# Reshaping a nanobody against a Mycena zinc-binding domain protein

The target was a reverse transcriptase zinc-binding domain-containing protein from Mycena, and the sequence used may be just one domain of it.

Target: MPSSKFRKLTSSLPRKHSSLLFQLRSQHAPLAKHLFRLKKAPSPICQCCGLHEETVAHFLHFCPAHTHARRILRATNRLAAHTKHLLTDASILPDFFIFIQRSGRFHAVYGDFRELERPEEK

The binder was a nanobody of 118 residues, numbered sequentially along the chain, as was the target.

Starting design: QVQLVESGGGLVQAGGSLRLSCAASGSTFSISFVGWYRQAPGKERELVAAINLGGGKTYYADSVKGRFTISRDNAKNTVYLQMNSLKPEDTAVYYCAAEDGEEDDVYWGQGTQVTVSS

In silico complex, binder last:
């Protein structure tokens, strides 16, 4: 069950944004390891790079196929970007979904992710 | 908790070699993937080499292929990055990062400076 903090974090987000965010936080996102467990993919290995099982951590931090898309996240300059921080910080969410859109990884399931309004002027 | 400690950085002339070490210590963990990243001043952190500890598959960025080699010593819980034919463009802080398959998160080392003079 999502926490009350999660519901507040996502209350102003479009449905597809909040749905994907919930799936990523719960390890139920349509990535190869999860889909393999559901018998909906033939392999748990990331098909973008072939190096490792496609977990949420692999997608967010390691997969070299997403290096270009991930550049927007480096603008936060957070070197200790744990998976939980990336998925819980309201100030990051606009850039996070730009990363998601640029990665293309969830387009087949969700289509395009529109840019979010930033919570404050920068 | 897992702690990662990098060592082996330093100053080296172009054409030289260095060997970086990433030693893992701490509580029991199921580290499954280790990557070496680098970050030059004013640039984004980039993955330069990685190793899957389960199957031994490796990755190298195009800029380091043929010059860098990643390897592991499971007895010492240590991953190495052998850097040969170093260029001034390789100057950066080098970080190791490890994925914990149980926690679905990453651990980062503090970094080690590599400086390649011309």
């Amino acid at each position: 069950m999502p926490s009350s903090k999660f519901r507040k974090l996502t209350s102003s987000l479009p449905r597809k944004h909040s749905s994907l965010l919930f799936q990523l936080r719960s390890q139920h996102a349509p990535l190869a390891k999860h889909l393999f467990r559901l018998k909906k993919a033939p392999s748990p290995i990331c098909q973008c790079c072939g190096l490792h099982e496609e977990t949420v951590a692999h997608f967010l931090h390691f997969c070299p196929a997403h290096t270009h898309a991930r550049r927007i996240l480096r603008a936060t300059n957070r070197l200790a970007a744990h998976t939980k921080h990336l998925l819980t910080d309201a100030s990051i969410l606009p850039d996070f979904f730009i990363f998601i859109q640029r990665s293309g990884r969830f387009h087949a399931v969700y289509g395009d992710f529109r840019e979010l309004e930033r919570p404050e002027e920068k | 908790q897992v702690q990662l400690v990098e060592s082996g950085g330093g100053l080296v002339q172009a054409g030289g070699s260095l060997r970086l070490s990433c030693a893992a210590s701490g509580s029991t963990f199921s580290i499954s993937f280790v990557g070496w990243y680098r970050q030059a001043p004013g640039k984004e952190r980039e993955l330069v080499a990685a190793i899957n500890l389960g199957g031994g598959k490796t990755y190298y960025a195009d800029s380091v292929k043929g010059r860098f080699t990643i390897s592991r010593d499971n007895a010492k819980n240590t991953v190495y990055l052998q850097m040969n034919s170093l260029k001034p463009e390789d100057t950066a802080v080098y970080y190791c990062a490890a994925e914990d398959g149980e926690e679905d998160d990453v651990y980062w080392g503090q970094g080690t400076q590599v400086t390649v003079s011309s």

The site combined helices and loops: the target's stretch from G50 to P64, flanked by Q27, R71, R74 and T83. Nothing was measured in a lab: the structures were computed, and each outcome reflects how a prediction rated the interface.

At each step, a script mutated the binder, and the result was compared with the best design so far, the reference.

## F33→L

This CDR1 mutation came out ahead in the prediction and became the reference. Leucine lay against the target's H52 and F62, just as phenylalanine had. Elsewhere, the binder's E99 and D104 gained hydrogen bonds, and its W108 reached the target's A80. Perhaps the compact, branched side chain let the surrounding loops settle better.

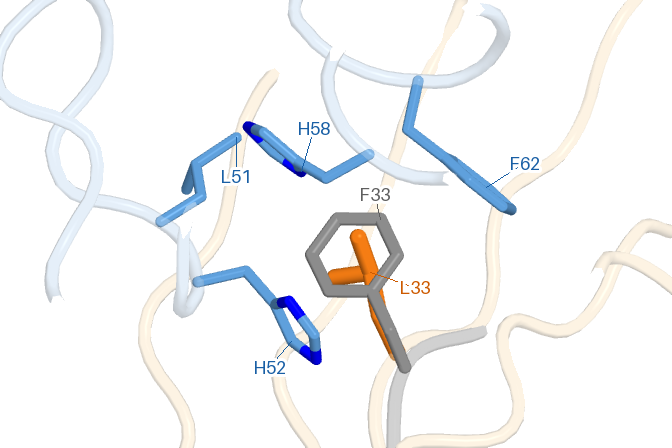
F33→L beside the target's L51, H52, H58 and F62, with the old side chain gray, the new one orange and target residues blue. Throughout, dashed lines are the polar contacts of just the one model drawn; a bond that most other predictions lack is treated as absent in the text.

## V106→L

In CDR3, V106→L came out far behind and was dropped. Valine had nestled against the target's A57, H61 and F62; with leucine, the model could not place the binder reliably. The space there probably suited a short side chain.

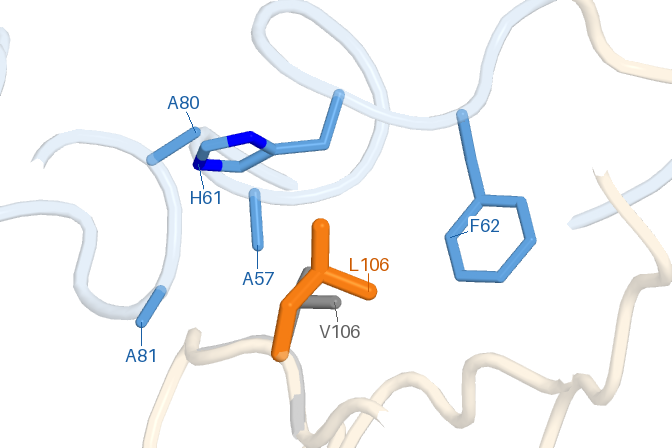
V106→L with the target's A57, H61, F62, A80 and A81.

## E99→R

Reversing this CDR3 charge came out about level, so the reference stood. Glutamate had hydrogen-bonded to the target's T55 and H58 backbone. Arginine bonded to H58 and still touched H52 and F62, but the binder shifted, trading some contacts for others. A negative charge seemed dispensable here.

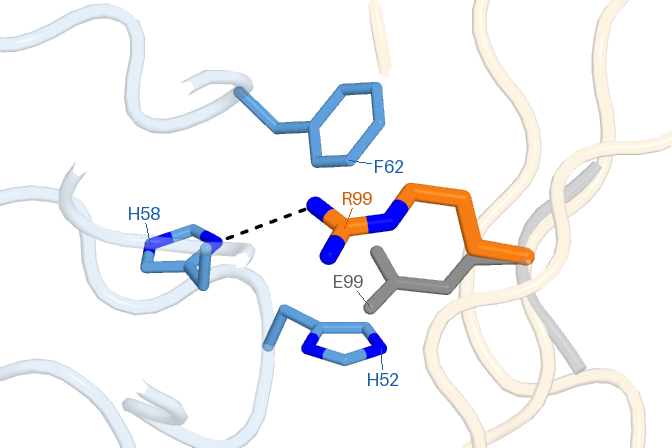
E99→R with the target's H52, H58 and F62, the old binder laid onto the new pose.

## N52→H + T58→Y

These CDR2 mutations came out behind and were discarded. The binder's asparagine had hydrogen-bonded to the backbone of the target's L51, which histidine merely grazed. Tyrosine, like threonine before it, hardly reached L51. The lost bond was a plausible cost, though the mutations were not tested separately.

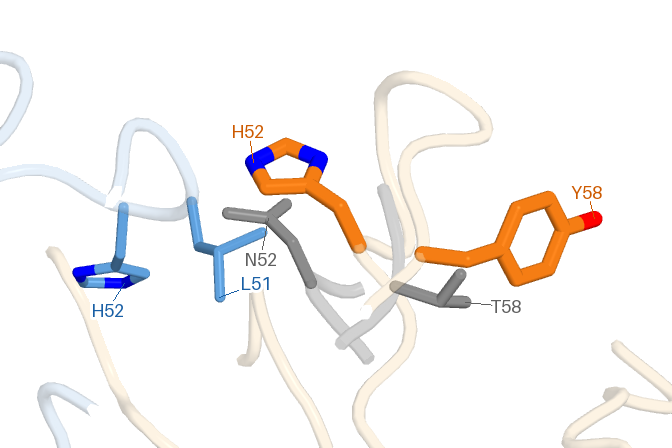
N52→H + T58→Y near the target's L51 and H52.

## E99→F

With E99→F the prediction was essentially tied, and glutamate stayed. The ring gave up the hydrogen bonds to the target's T55 and H58 but rested against H52, T55, A57 and F62. Its broad surface may have made up for the missing bonds.

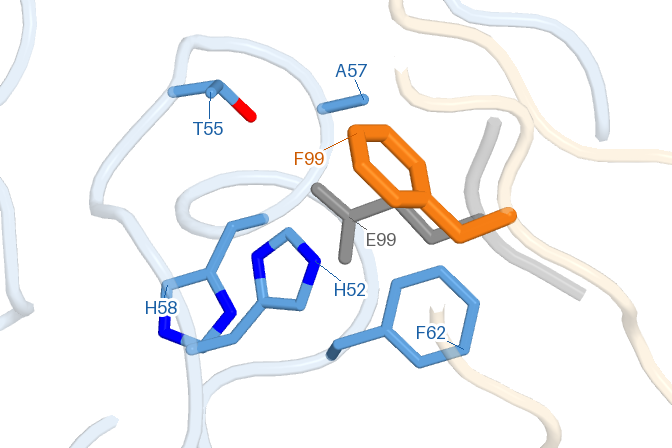
E99→F among the target's H52, T55, A57, H58 and F62.

## N52→L + V106→Y

This CDR2 and CDR3 pair came out far behind and was set aside. No dependable pose emerged. Leucine could not supply asparagine's hydrogen bond to the target's L51 backbone, and tyrosine brought a large ring to valine's place beside A57, H61 and F62. Either could have been responsible.

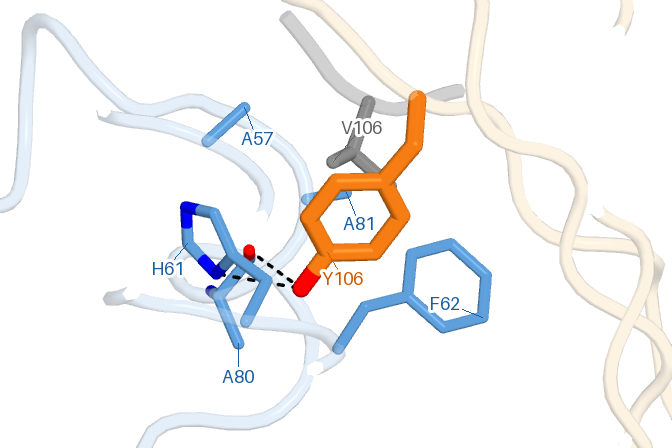
V106→Y with the target's A57, H61, F62, A80 and A81.

## D104→S

D104→S, in CDR3, came out roughly even and was not kept. Aspartate had hydrogen-bonded to the target's Q27, T55 and A57 backbone. Serine lost those bonds but still touched Q27, and its own backbone bonded to T83. The aspartate's network apparently could be exchanged at little cost.

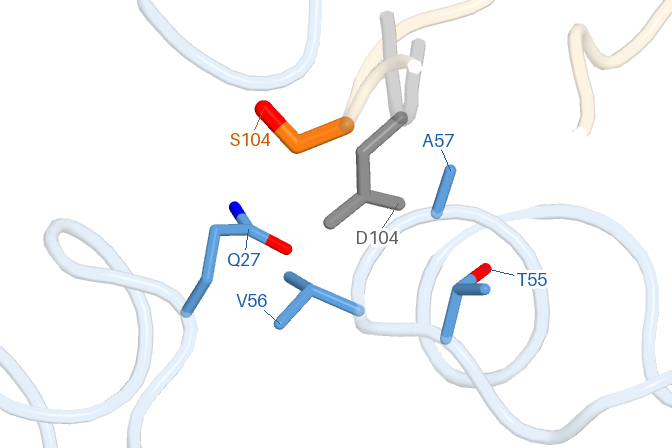
D104→S with the target's Q27, T55, V56 and A57.

## K57→L

The prediction put this CDR2 mutation behind, so lysine remained. It had lain along the target's G50 and L51, donating a hydrogen bond to the G50 backbone. Leucine only brushed those residues, likely because it lacked both the reach and the polar tip.

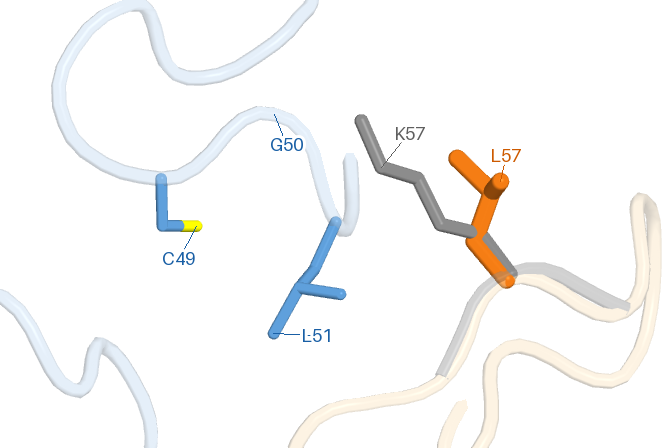
K57→L beside the target's C49, G50 and L51.

## K57→S + A98→Y

Together, these came out far behind and were dropped. The model found no convincing placement. Serine was probably too short for lysine's contacts with the target's G50 and L51, while in CDR3 a bulky tyrosine replaced an alanine that had only skimmed the target's F62. Their effects could not be separated.

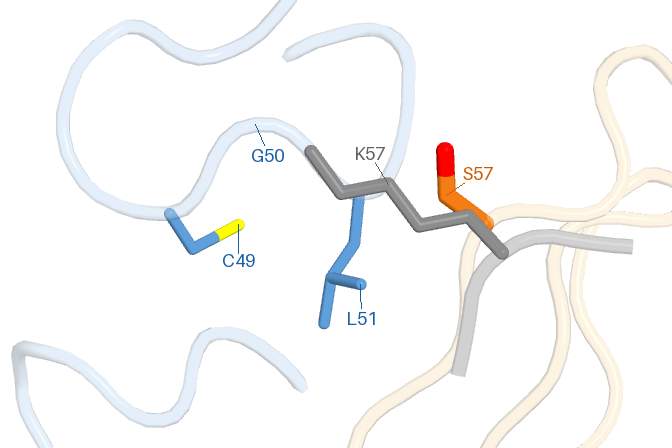
K57→S beside the target's C49, G50 and L51.

## T58→I + D104→L

This pair came out ahead and joined F33→L in the reference. In CDR2, threonine had grazed the target's L51, and isoleucine made no lasting contact. In CDR3, leucine gave up aspartate's hydrogen bonds, leaned on the target's Q27 and T83, and bonded to T83 through its backbone. The binder's D105 gained a bond to the target's H61, while its E99 lost those to T55 and the H58 backbone.

Nonpolar packing at the binder's position 104 was a tempting explanation, but neither mutation was made alone.

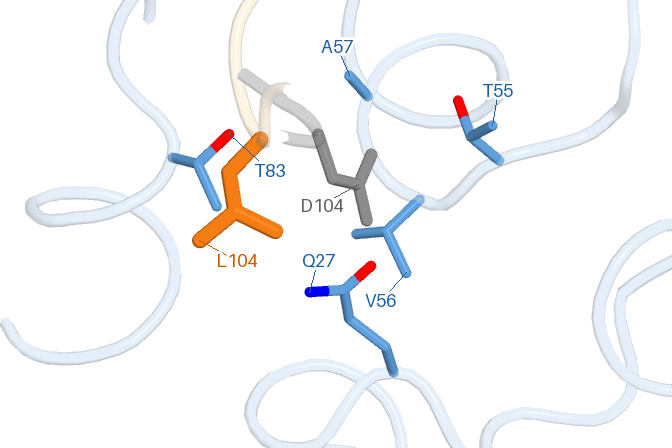
D104→L with the target's Q27, T55, V56, A57 and T83.

## G35→D

At the end of CDR1, G35→D came out far behind and was rejected. Glycine had sat just within reach of the target's F62, and the variant had no trustworthy pose. Aspartate may have crowded that ring or forced a charge into a nonpolar spot.

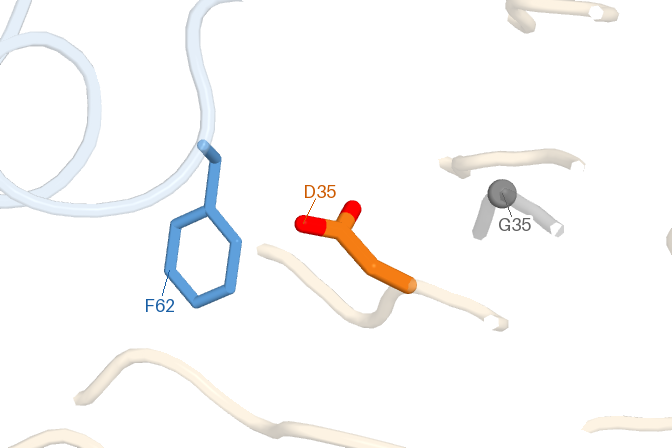
G35→D near the target's F62.

## V106→I

Isoleucine came out behind in the prediction, and valine was retained. Both touched the target's A57, H61 and F62, so the partners alone did not explain the difference. Elsewhere, the binder's E44 lost its hold on the target's H68, while its Y59 met P64. As with leucine, one extra carbon may have been too much.

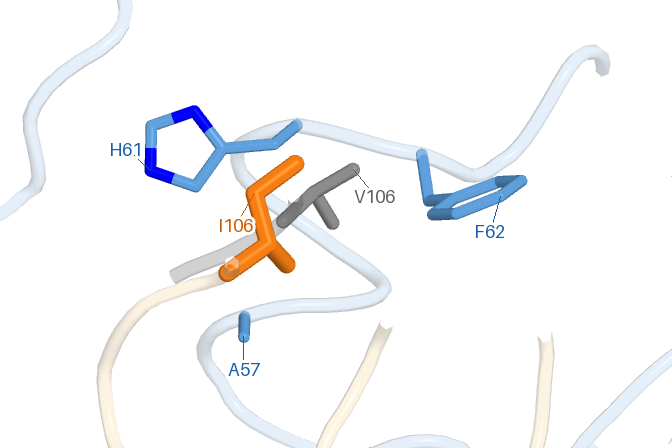
V106→I against the target's A57, H61 and F62.

## L33→V + L104→N

These mutations came out far behind, leaving the reference unchanged. Valine still met the target's H52 and F62. Asparagine kept the Q27 contact and the backbone bond to T83, but packed against V56 instead of T83. Both reduced the nonpolar surface, yet the similar contacts did not explain so large a drop or show which mattered.

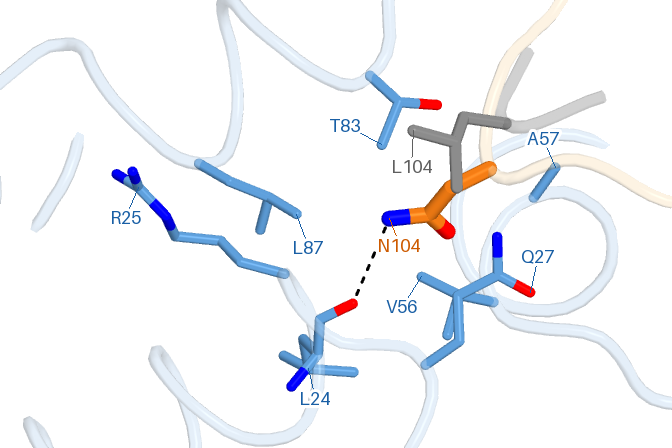
L104→N with the target's L24, R25, Q27, V56, A57, T83 and L87.

## L33→M

Methionine came out far behind leucine and was not adopted. Where leucine had fitted against the target's H52 and F62, the variant gave no reliable complex. Since phenylalanine had also trailed leucine, shape seemed to matter here beyond hydrophobicity.

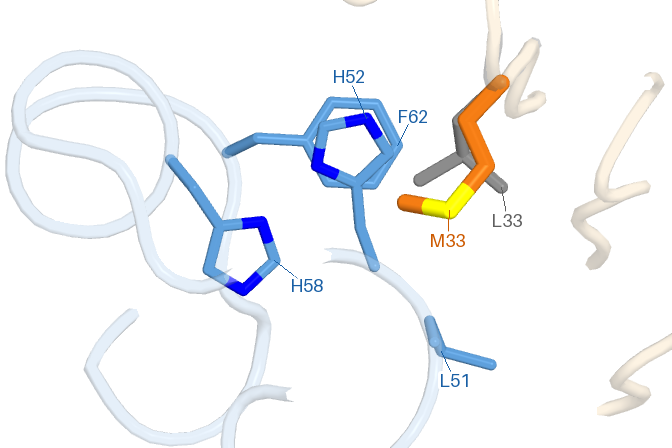
L33→M with the target's L51, H52, H58 and F62, the variant laid onto the earlier design's pose.

## S32→E

In CDR1, S32→E came out behind, so serine stayed. Glutamate preserved the hydrogen bond to the target's H52 but brought a negative charge near the target's E53. Repulsion between the two acids was a likely cost.

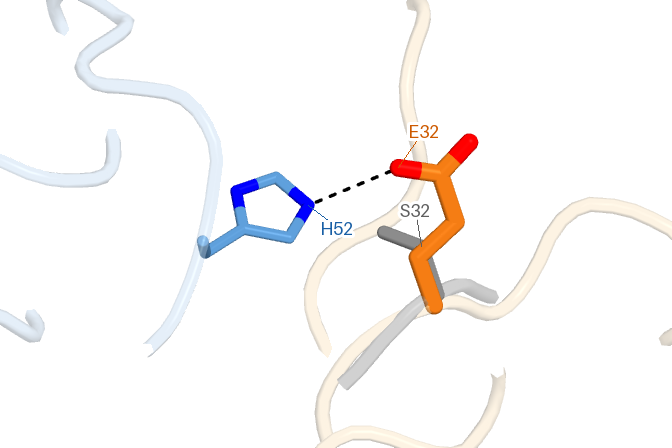
S32→E beside the target's H52.

## D105→L

The prediction placed this CDR3 mutation far behind, and it was discarded. Aspartate had hydrogen-bonded to the target's H61 and to both side chain and backbone of T83, while touching H82. Leucine's side chain could form no such bonds, and the pose became uncertain. This aspartate appeared to be an anchor, unlike its former neighbor at 104.

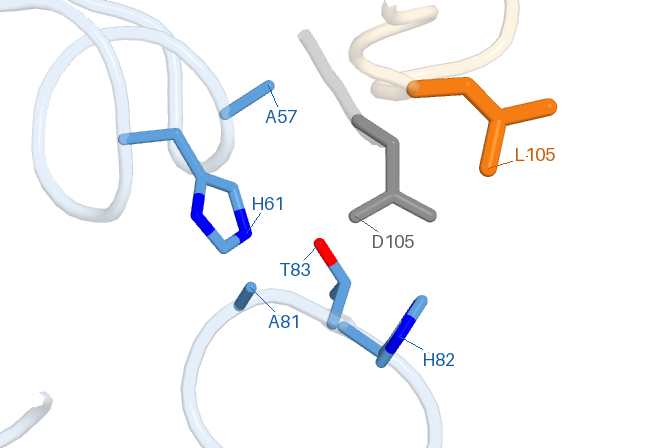
D105→L with the target's A57, H61, A81, H82 and T83.

## E99→L

E99→L came out behind and was left out. In this reference, glutamate had hydrogen-bonded to the target's H52 and H58. Leucine touched both, and F62, but lost the bonds, and the binder shifted. Phenylalanine had been tolerated without such bonds in an earlier reference, so leucine may have offered too little surface in exchange, or the changed surroundings may have mattered.

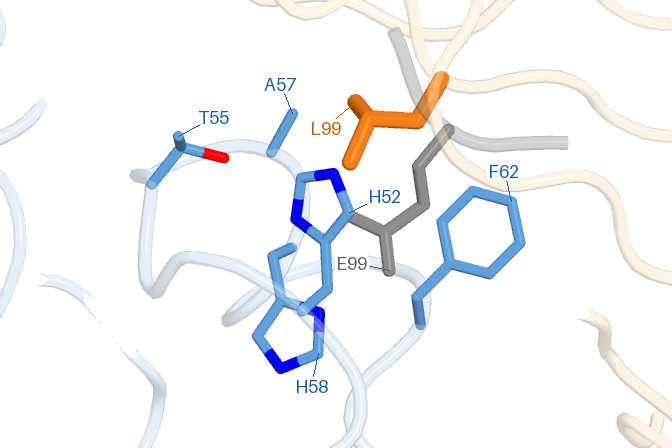
E99→L among the target's H52, T55, A57, H58 and F62.

## L104→H

Histidine came out behind, and the reference kept leucine. Leucine had rested on the target's Q27 and T83, with a backbone bond to T83; histidine scarcely touched T83. The flat, polar ring presumably fitted this surface less well.

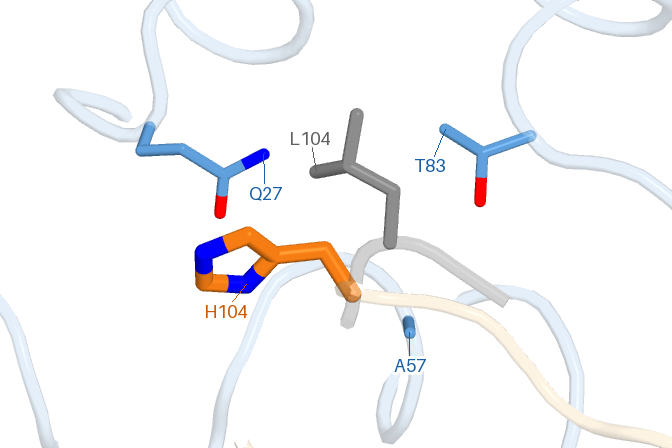
L104→H near the target's Q27, A57 and T83.

## A97→I

At the base of CDR3, A97→I came out ahead and became the reference. Both side chains touched the target's F62, but the larger isoleucine may have filled spare room beside the ring. The binder's Y37 left F62 and bonded to the target's H61 backbone, its K57 and Y59 gained contacts with L51 and P64, and its E44 lost H68. Similar shifts had appeared in variants that came out behind, so they were unlikely to explain the gain.

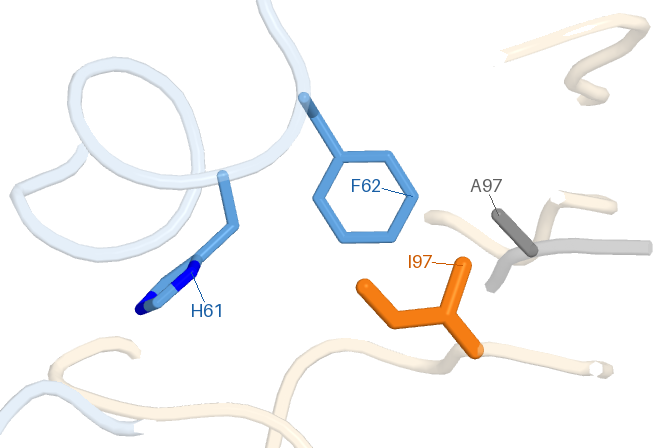
A97→I beside the target's H61 and F62.

## The final design

The best design carried F33→L + T58→I + A97→I + D104→L. It came out far ahead of the start, with a confidently predicted interface, though whether it really binds remained unknown.

Final design: QVQLVESGGGLVQAGGSLRLSCAASGSTFSISLVGWYRQAPGKERELVAAINLGGGKIYYADSVKGRFTISRDNAKNTVYLQMNSLKPEDTAVYYCIAEDGEELDVYWGQGTQVTVSS

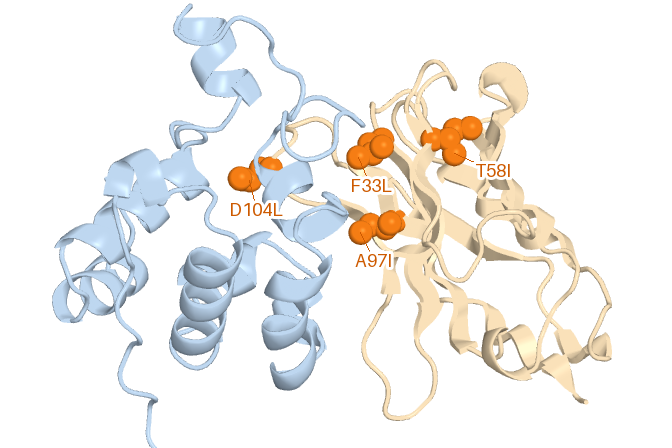
The whole final complex, with the target pale blue, the binder pale orange and the side chains that differ from the start as orange spheres.

## What the target wants from a binder

The predictions favored closely sized nonpolar side chains around the target's F62: leucine at binder position 33, isoleucine at 97 and valine at 106, with glycine left at 35. Methionine at 33, anything tried larger than valine at 106, and aspartate at 35 all came out behind.

Around the target's T83, they favored the binder's D105 for hydrogen bonding, next to a leucine at 104 that packed against Q27, V56 and T83. That leucine beat histidine, although its original gain was shared with T58→I.

Along the target's G50 to H52 loop, they favored keeping the binder's long K57 and its small, neutral S32, and more tentatively N52. Position 99 tolerated glutamate, arginine or phenylalanine, but leucine fell behind. Overall, the predictions argued against crowding F62, placing an acid at binder position 32 near the target's E53, or removing the polar anchor at T83.